User: The target is a recombinase family protein from an unclassified Streptomyces, possibly just one domain of it.

Its sequence: MQMRDECGQLELKPLLYGYMRVLSQMSEEEVRGVHARMEAYAQREGYVLASVFHEYAPETQWAFTELVDVVKRSAAHRVVVPALRDLGLSVPLQNALIVHLECVGGAHVVGLDEL

The starting 71-residue minibinder: DEKYKQMKFLVLYLLEQLEKIKNKEEKKILSKETYKMIKKIEKYEKKYGIEGGGGSIAKKAKKRFKEIIKN

Co-folded model of the target and the binder:
Amino acid sequence: MQMRDECGQLELKPLLYGYMRVLSQMSEEEVRGVHARMEAYAQREGYVLASVFHEYAPETQWAFTELVDVVKRSAAHRVVVPALRDLGLSVPLQNALIVHLECVGGAHVVGLDEL
Amino acid sequence: DEKYKQMKFLVLYLLEQLEKIKNKEEKKILSKETYKMIKKIEKYEKKYGIEGGGGSIAKKAKKRFKEIIKN
């Protein structure tokens, strides 16, 4: 009689967080549409979309700061943004925030517009 | 020790990106974040006795930060 060699599959999926900048002219429908795309990405890639952080003011990063802390505490594997420009308009700022999330939070950043 | 290396890498990378930014508003944003990281390193160095010397990353980073902001 053969011993069972099949390992149990892990039931827990890794966590994914979303981050998006919400511009004043975006409708609720547009925001919901971005959330739906993040959810579809999560399902396709095998993640649980735990929460989506919204950054409203262009000159602040309050939501980003909270995101880093939450990602670190939860050991989330990934952060998804609609586009890298949600992190910042200039490439140096985008790069800085991506590396910050990777170094401090431990999560990889993915842009939906690059898929 | 590995945490200190990670903080060193991050602050140096932030300084590099800060030097490249042309957008005035975003330079201000990254300046605030960079300075916060420098303060974190400084606090870490004080806690573990690395303060005040020529080996202080916080001291070197502050000097470079001021040079970048002056431009």

Where is the site?

Model: It centres on the target helix carrying Pro92, Leu93, Asn95, Ala96, Val99, His100 and Cys103, with the Gly88–Ser90 loop, Glu59 and Gln61 nearby. The binder covers it with its first two helices. All structures and effects on binding here are plausible estimates from structure prediction, not measurements.

User: Each trial mutates the best binder so far, the parent. What does Q6W/Y13S/K20I do?

Model: In the first helix, Gln6 grazes target Cys103, Tyr13 lies against Asn95 and Val99, and Lys20 meets Pro92. Predicted affinity is far lower. The variant has no reliable placement, and no single mutation can be blamed.

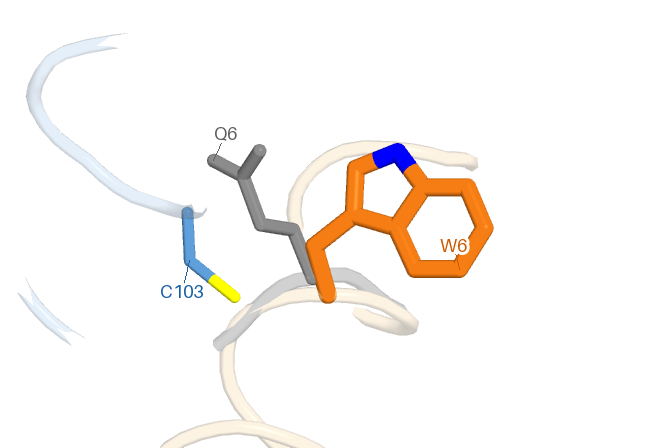
Q6W near Cys103, overlaid on the parent's pose, with the old side chain gray, the new orange and target residues blue. Throughout, dashed lines are the polar contacts of just the one model drawn; some don't hold up in repeat predictions, and the text doesn't count them.

User: And Y13L alone?

Model: This replaces the ring resting on target Asn95 and Val99. The modelled interaction gets much weaker, with no dependable pose. A branched, wholly nonpolar side chain may suit this partly polar patch poorly.

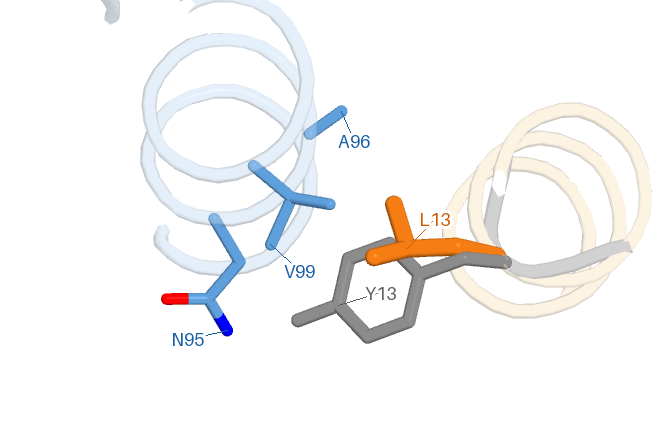
Y13L overlaid on the parent's pose, beside target Asn95, Ala96 and Val99.

User: What about F9L?

Model: Phe9, in the first helix, leans on target Cys103. Predicted affinity is about unchanged, and the parent stays. Leucine makes no lasting contact, suggesting that this edge of the interface contributes little.

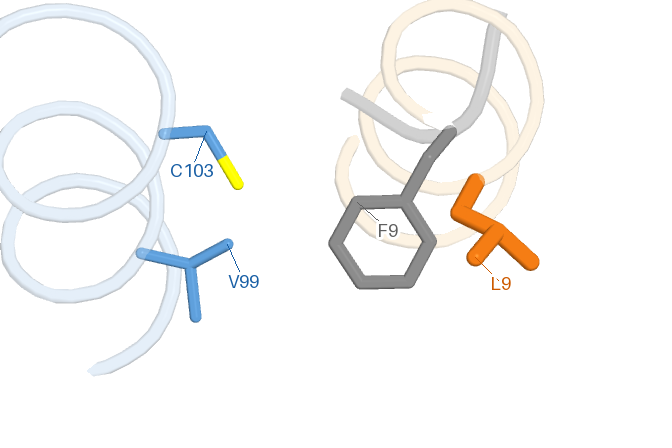
F9L with target Val99 and Cys103.

User: How does I21T fare?

Model: Ile21, in the loop between the two helices, covers target Pro92 and Leu93. The variant badly underperforms in silico and finds no convincing pose. Threonine is smaller and more polar, probably a poor cover for those hydrophobic residues.

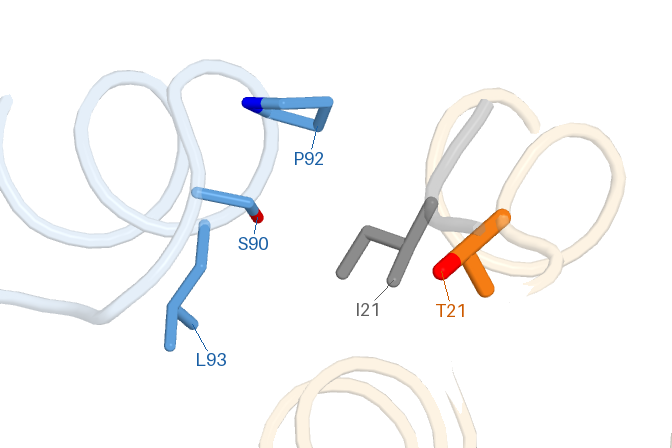
I21T with target Ser90, Pro92 and Leu93.

User: And I41L?

Model: Ile41, in the second helix, has no stable contact with the target. The variant is superior by the score and becomes the parent. Leu41 makes none either, so contacts do not explain the gain; leucine's greater helix propensity might help.

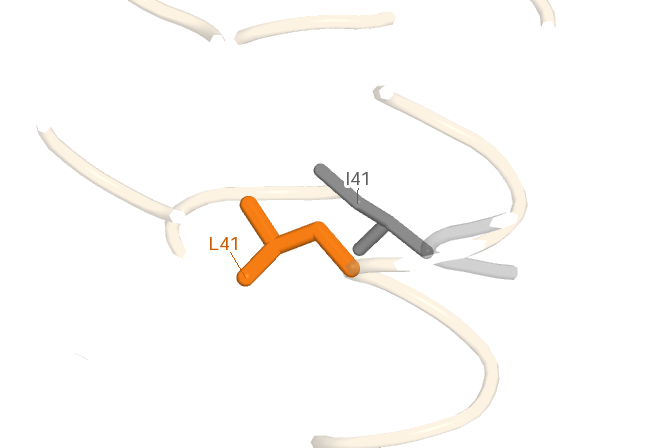
I41L, with no target residue close enough to draw.

User: What happens with Y13W/I21M/I29K?

Model: Tyr13 touches target Asn95 and Val99, Ile21 touches Pro92 and Leu93, and second-helix Ile29 lies against Glu59 and Gln61. Predicted affinity is much lower, and the placement is uncertain. Reshaping three packing residues together may spoil the fit.

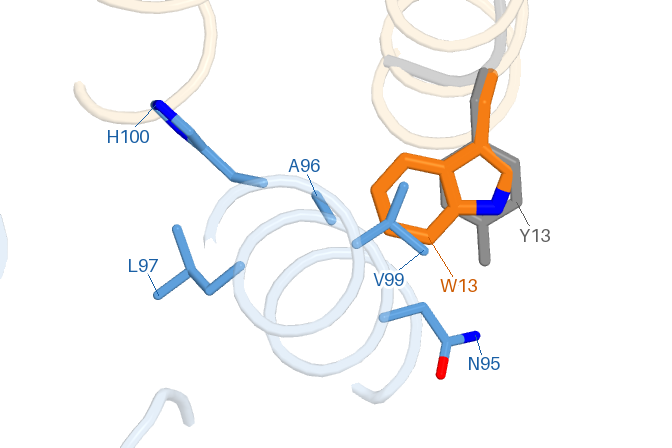
Y13W overlaid on the parent's pose, near target Asn95, Val99 and His100.

User: And K20A/E26Q/L30E?

Model: Lys20 meets target Pro92, and Leu30 covers Leu93 and Ala96. Glu26, in the second helix, nestles against Gly88, Leu89 and Leu93, hydrogen-bonding to the Leu89 and Ser90 backbone and to Ser90 itself. The variant is far inferior by the score, without a trustworthy pose. Disturbing those bonds or burying a charge at position 30 could each contribute.

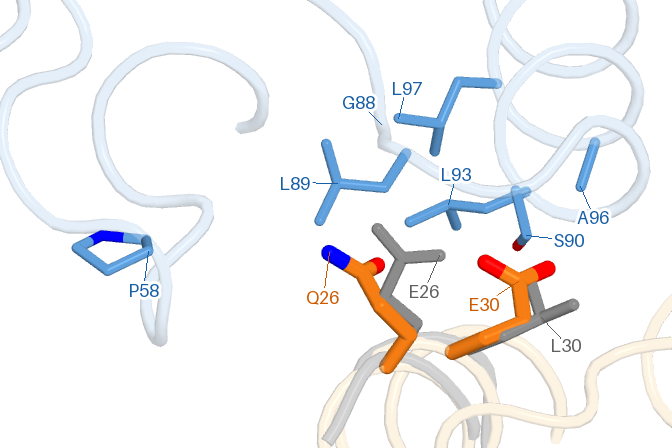
E26Q and L30E overlaid on the parent's pose, near target Gly88–Ser90, Leu93 and Ala96.

User: What does F9L/E33N/M37D do?

Model: Phe9 contacts target Cys103; in the second helix, Glu33 brushes His100, and Met37 brushes His100 and Val104. The modelled interaction holds about steady, so the parent stays. Leu9 loses its contact, Asn33 skims Gln61 and Leu97, and Asp37 hydrogen-bonds to His100. These changes may be minor or may offset each other.

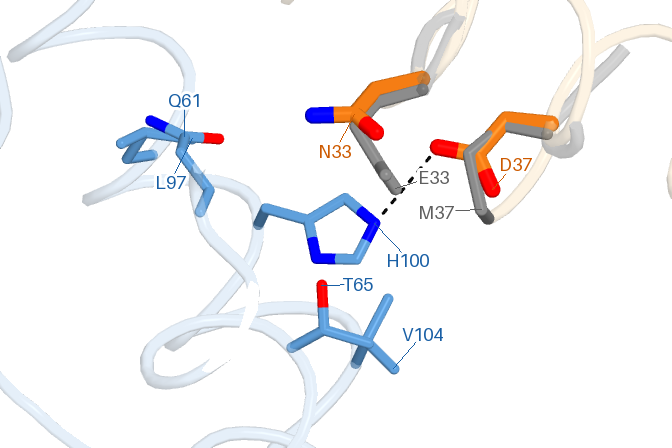
E33N and M37D with target Gln61, Leu97, His100 and Val104.

User: How about Y13E?

Model: Tyr13 spans target Asn95 and Val99. The variant performs about as well in silico and is not kept. Glu13 retains only the Val99 contact. Since leucine fared so differently, a polar tip may matter more here than a ring.

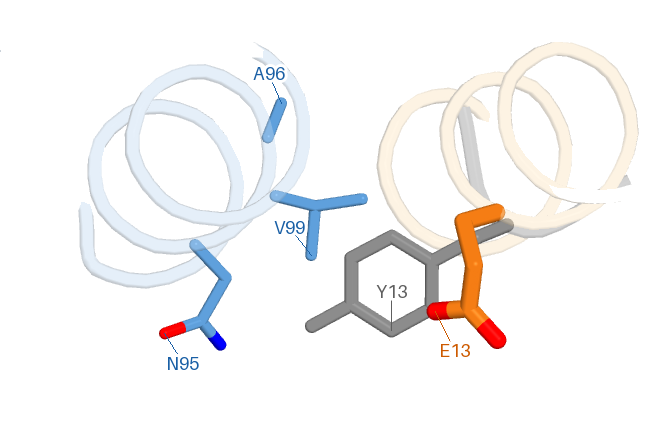
Y13E with target Asn95, Ala96 and Val99.

User: And I21Q?

Model: Ile21 sits over target Pro92 and Leu93. Predicted affinity is far lower, with no settled pose. Glutamine is longer than threonine yet fares similarly, which points to a need for hydrophobic bulk.

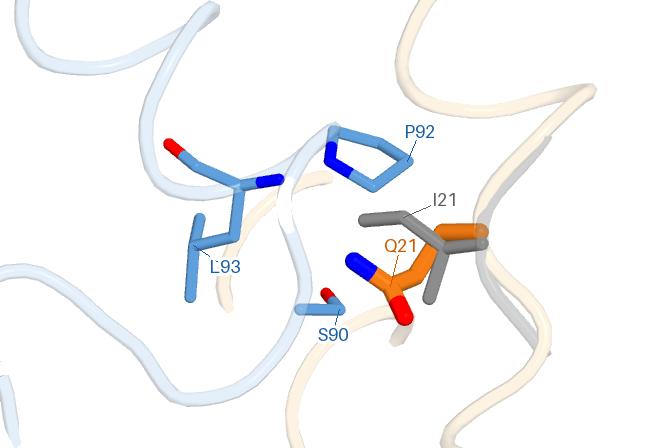
I21Q overlaid on the parent's pose, beside target Ser90, Pro92 and Leu93.

User: What about E25L?

Model: Glu25, early in the second helix, rests against target Glu59. The modelled interaction gets much weaker, and no reliable pose emerges. The contacts offer little explanation, though leucine may be ill suited to charged surroundings.

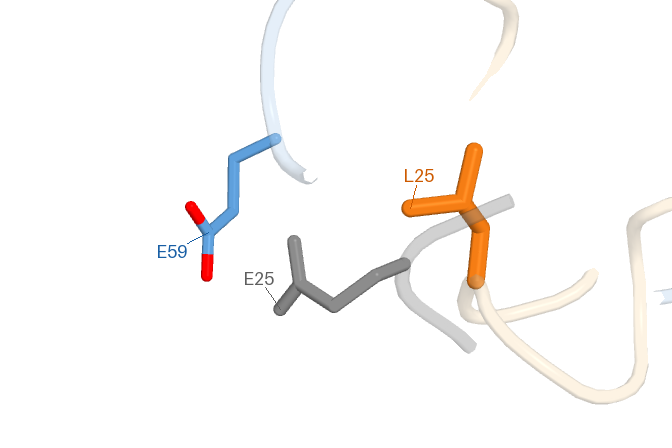
E25L overlaid on the parent's pose, beside target Glu59.

User: And Y13M/E26R/I29L?

Model: Tyr13 contacts target Asn95 and Val99, Glu26 bonds to Leu89 and Ser90, and Ile29 meets Glu59 and Gln61. This combination underperforms heavily in silico and cannot be placed with confidence. Reversing the charge at position 26 is one suspect, but this trial does not isolate it.

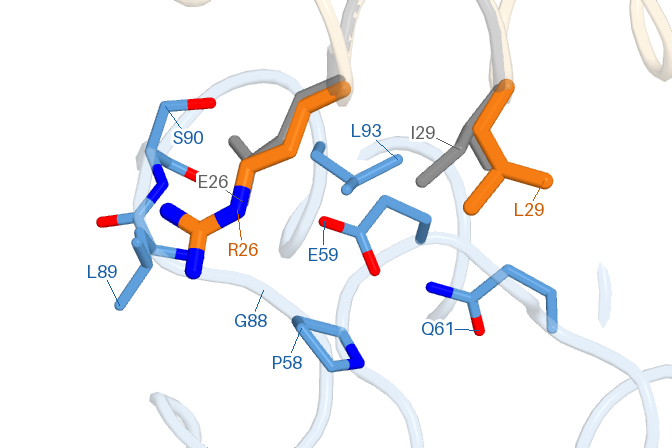
E26R and I29L overlaid on the parent's pose, near target Glu59, Gln61 and Gly88–Ser90.

User: What does Q17V do?

Model: Gln17, in the first helix, fits against target Pro92, Asn95 and Ala96. The variant is greatly inferior by the score, and its pose is doubtful. Valine probably lacks the reach and polar end for that spot, and it is less comfortable in a helix.

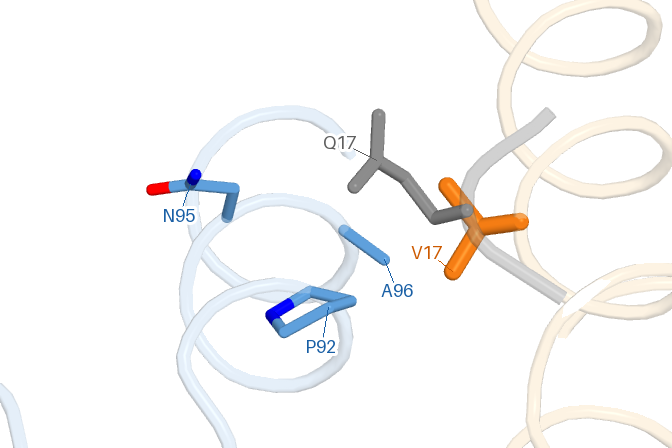
Q17V with target Pro92, Asn95 and Ala96.

User: And E26D?

Model: Glu26 hydrogen-bonds to target Leu89 and Ser90. Predicted affinity is much lower, with no credible pose. Aspartate keeps the charge but is one carbon shorter, so it likely cannot reach the loop's hydrogen-bond donors.

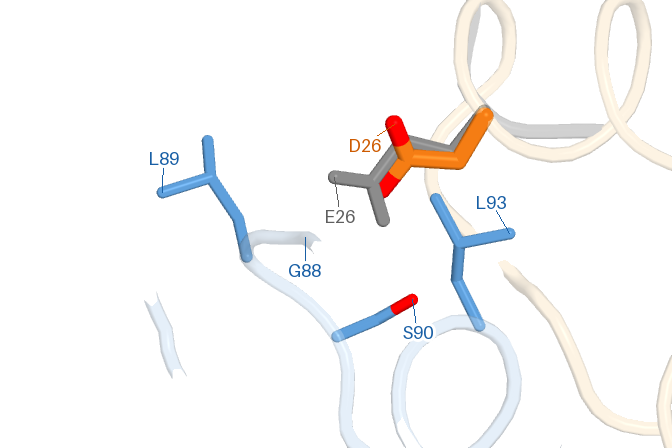
E26D overlaid on the parent's pose, beside target Gly88–Ser90 and Leu93.

User: How does Y13H fare?

Model: Tyr13 lies on target Asn95 and Val99. The modelled interaction gets stronger, and this variant, carrying Leu41, becomes the parent. His13 keeps both contacts and adds a hydrogen bond to the Asn95 backbone, while binder Ile21 loses touch with Leu93. The compact polar ring plausibly helps by packing and bonding at once.

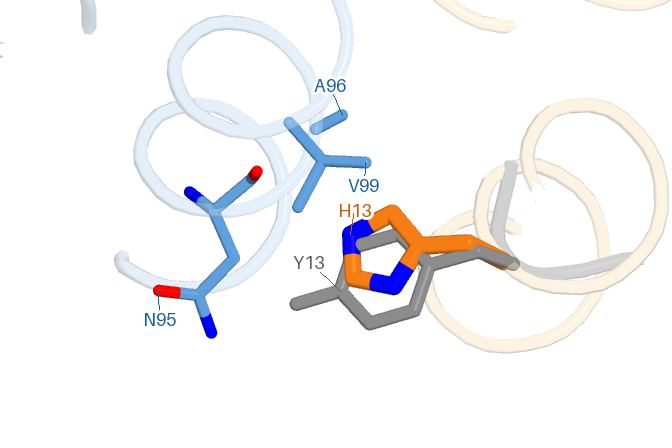
Y13H with target Asn95, Ala96 and Val99.

User: And E25R?

Model: In this parent, Glu25 has no persistent target contact. The variant is about level by the score and is not kept. Arg25 reaches target Glu59, but the opposite charges bring no evident gain. Given the leucine result, this position may simply prefer a polar side chain.

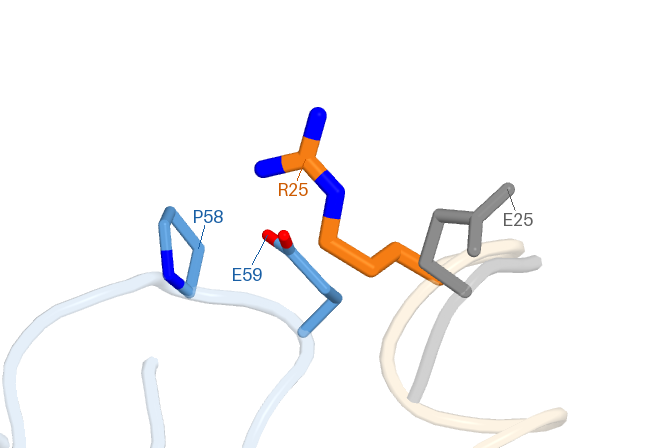
E25R with target Pro58 and Glu59.

User: What about F9Y/E33I/M37R?

Model: Phe9 now touches target Val99 and Cys103, while Glu33 and Met37 only graze His100. The variant outperforms the parent in silico and replaces it. Tyr9 keeps the same partners, Ile33 lightly touches Leu97 and His100, and Arg37 settles against His100. Fuller coverage of that histidine may help, but the credit belongs to the set.

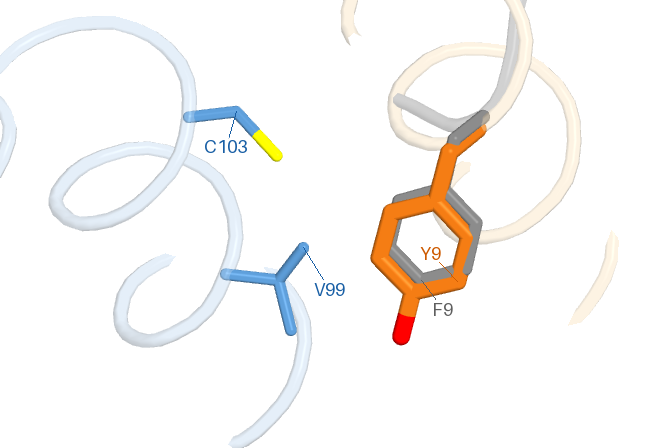
F9Y with target Val99 and Cys103.

User: And E26R alone?

Model: Glu26 still contacts target Gly88, Leu89 and Leu93 and bonds to Leu89 and Ser90. Predicted affinity is far lower, with no dependable pose. Arginine donates hydrogen bonds where the loop apparently needs an acceptor, and it is much bulkier.

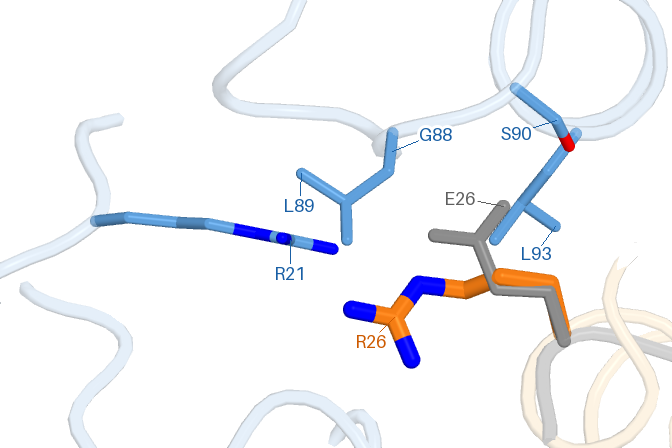
E26R overlaid on the parent's pose, near target Arg21, Gly88–Ser90 and Leu93.

User: Which design is best overall?

Model: The one carrying F9Y/Y13H/E33I/M37R/I41L. Its predicted affinity is far higher than the starting design's, and its interface is modelled with confidence.

Its sequence: DEKYKQMKYLVLHLLEQLEKIKNKEEKKILSKITYKRIKKLEKYEKKYGIEGGGGSIAKKAKKRFKEIIKN

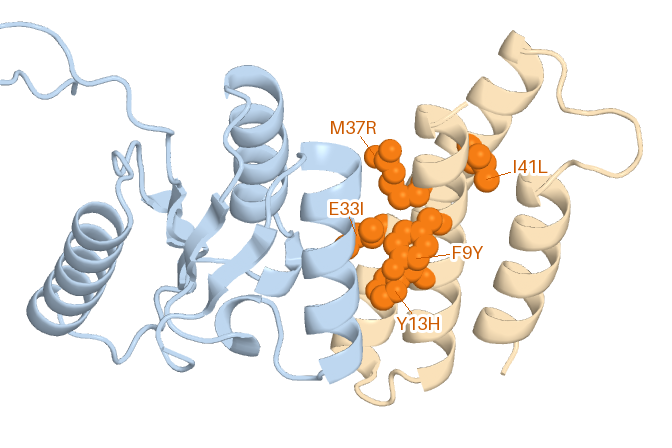
The final complex, target pale blue and binder pale orange, with side chains that differ from the start as orange spheres.

User: What does this target want from a binder?

Model: The predictions favor glutamate at binder position 26, with the length and charge to bond to target Leu89 and Ser90. They favor hydrophobic Ile21 on Pro92, Gln17 against Pro92, Asn95 and Ala96, and a polar-tipped residue at 13, with histidine the best tried.

Binder Leu10, Leu14 and Leu30 cover the target helix, Lys20 meets Pro92, and Ile29 meets Glu59 and Gln61, though none was tested alone. Positions 9, 33 and 37 look more tolerant, with tyrosine, isoleucine and arginine favored together, and leucine is preferred at 41, away from the interface.

The predictions argue against shortening or reversing the charge of Glu26, polar residues at 21, valine at 17, and leucine at 13 or 25.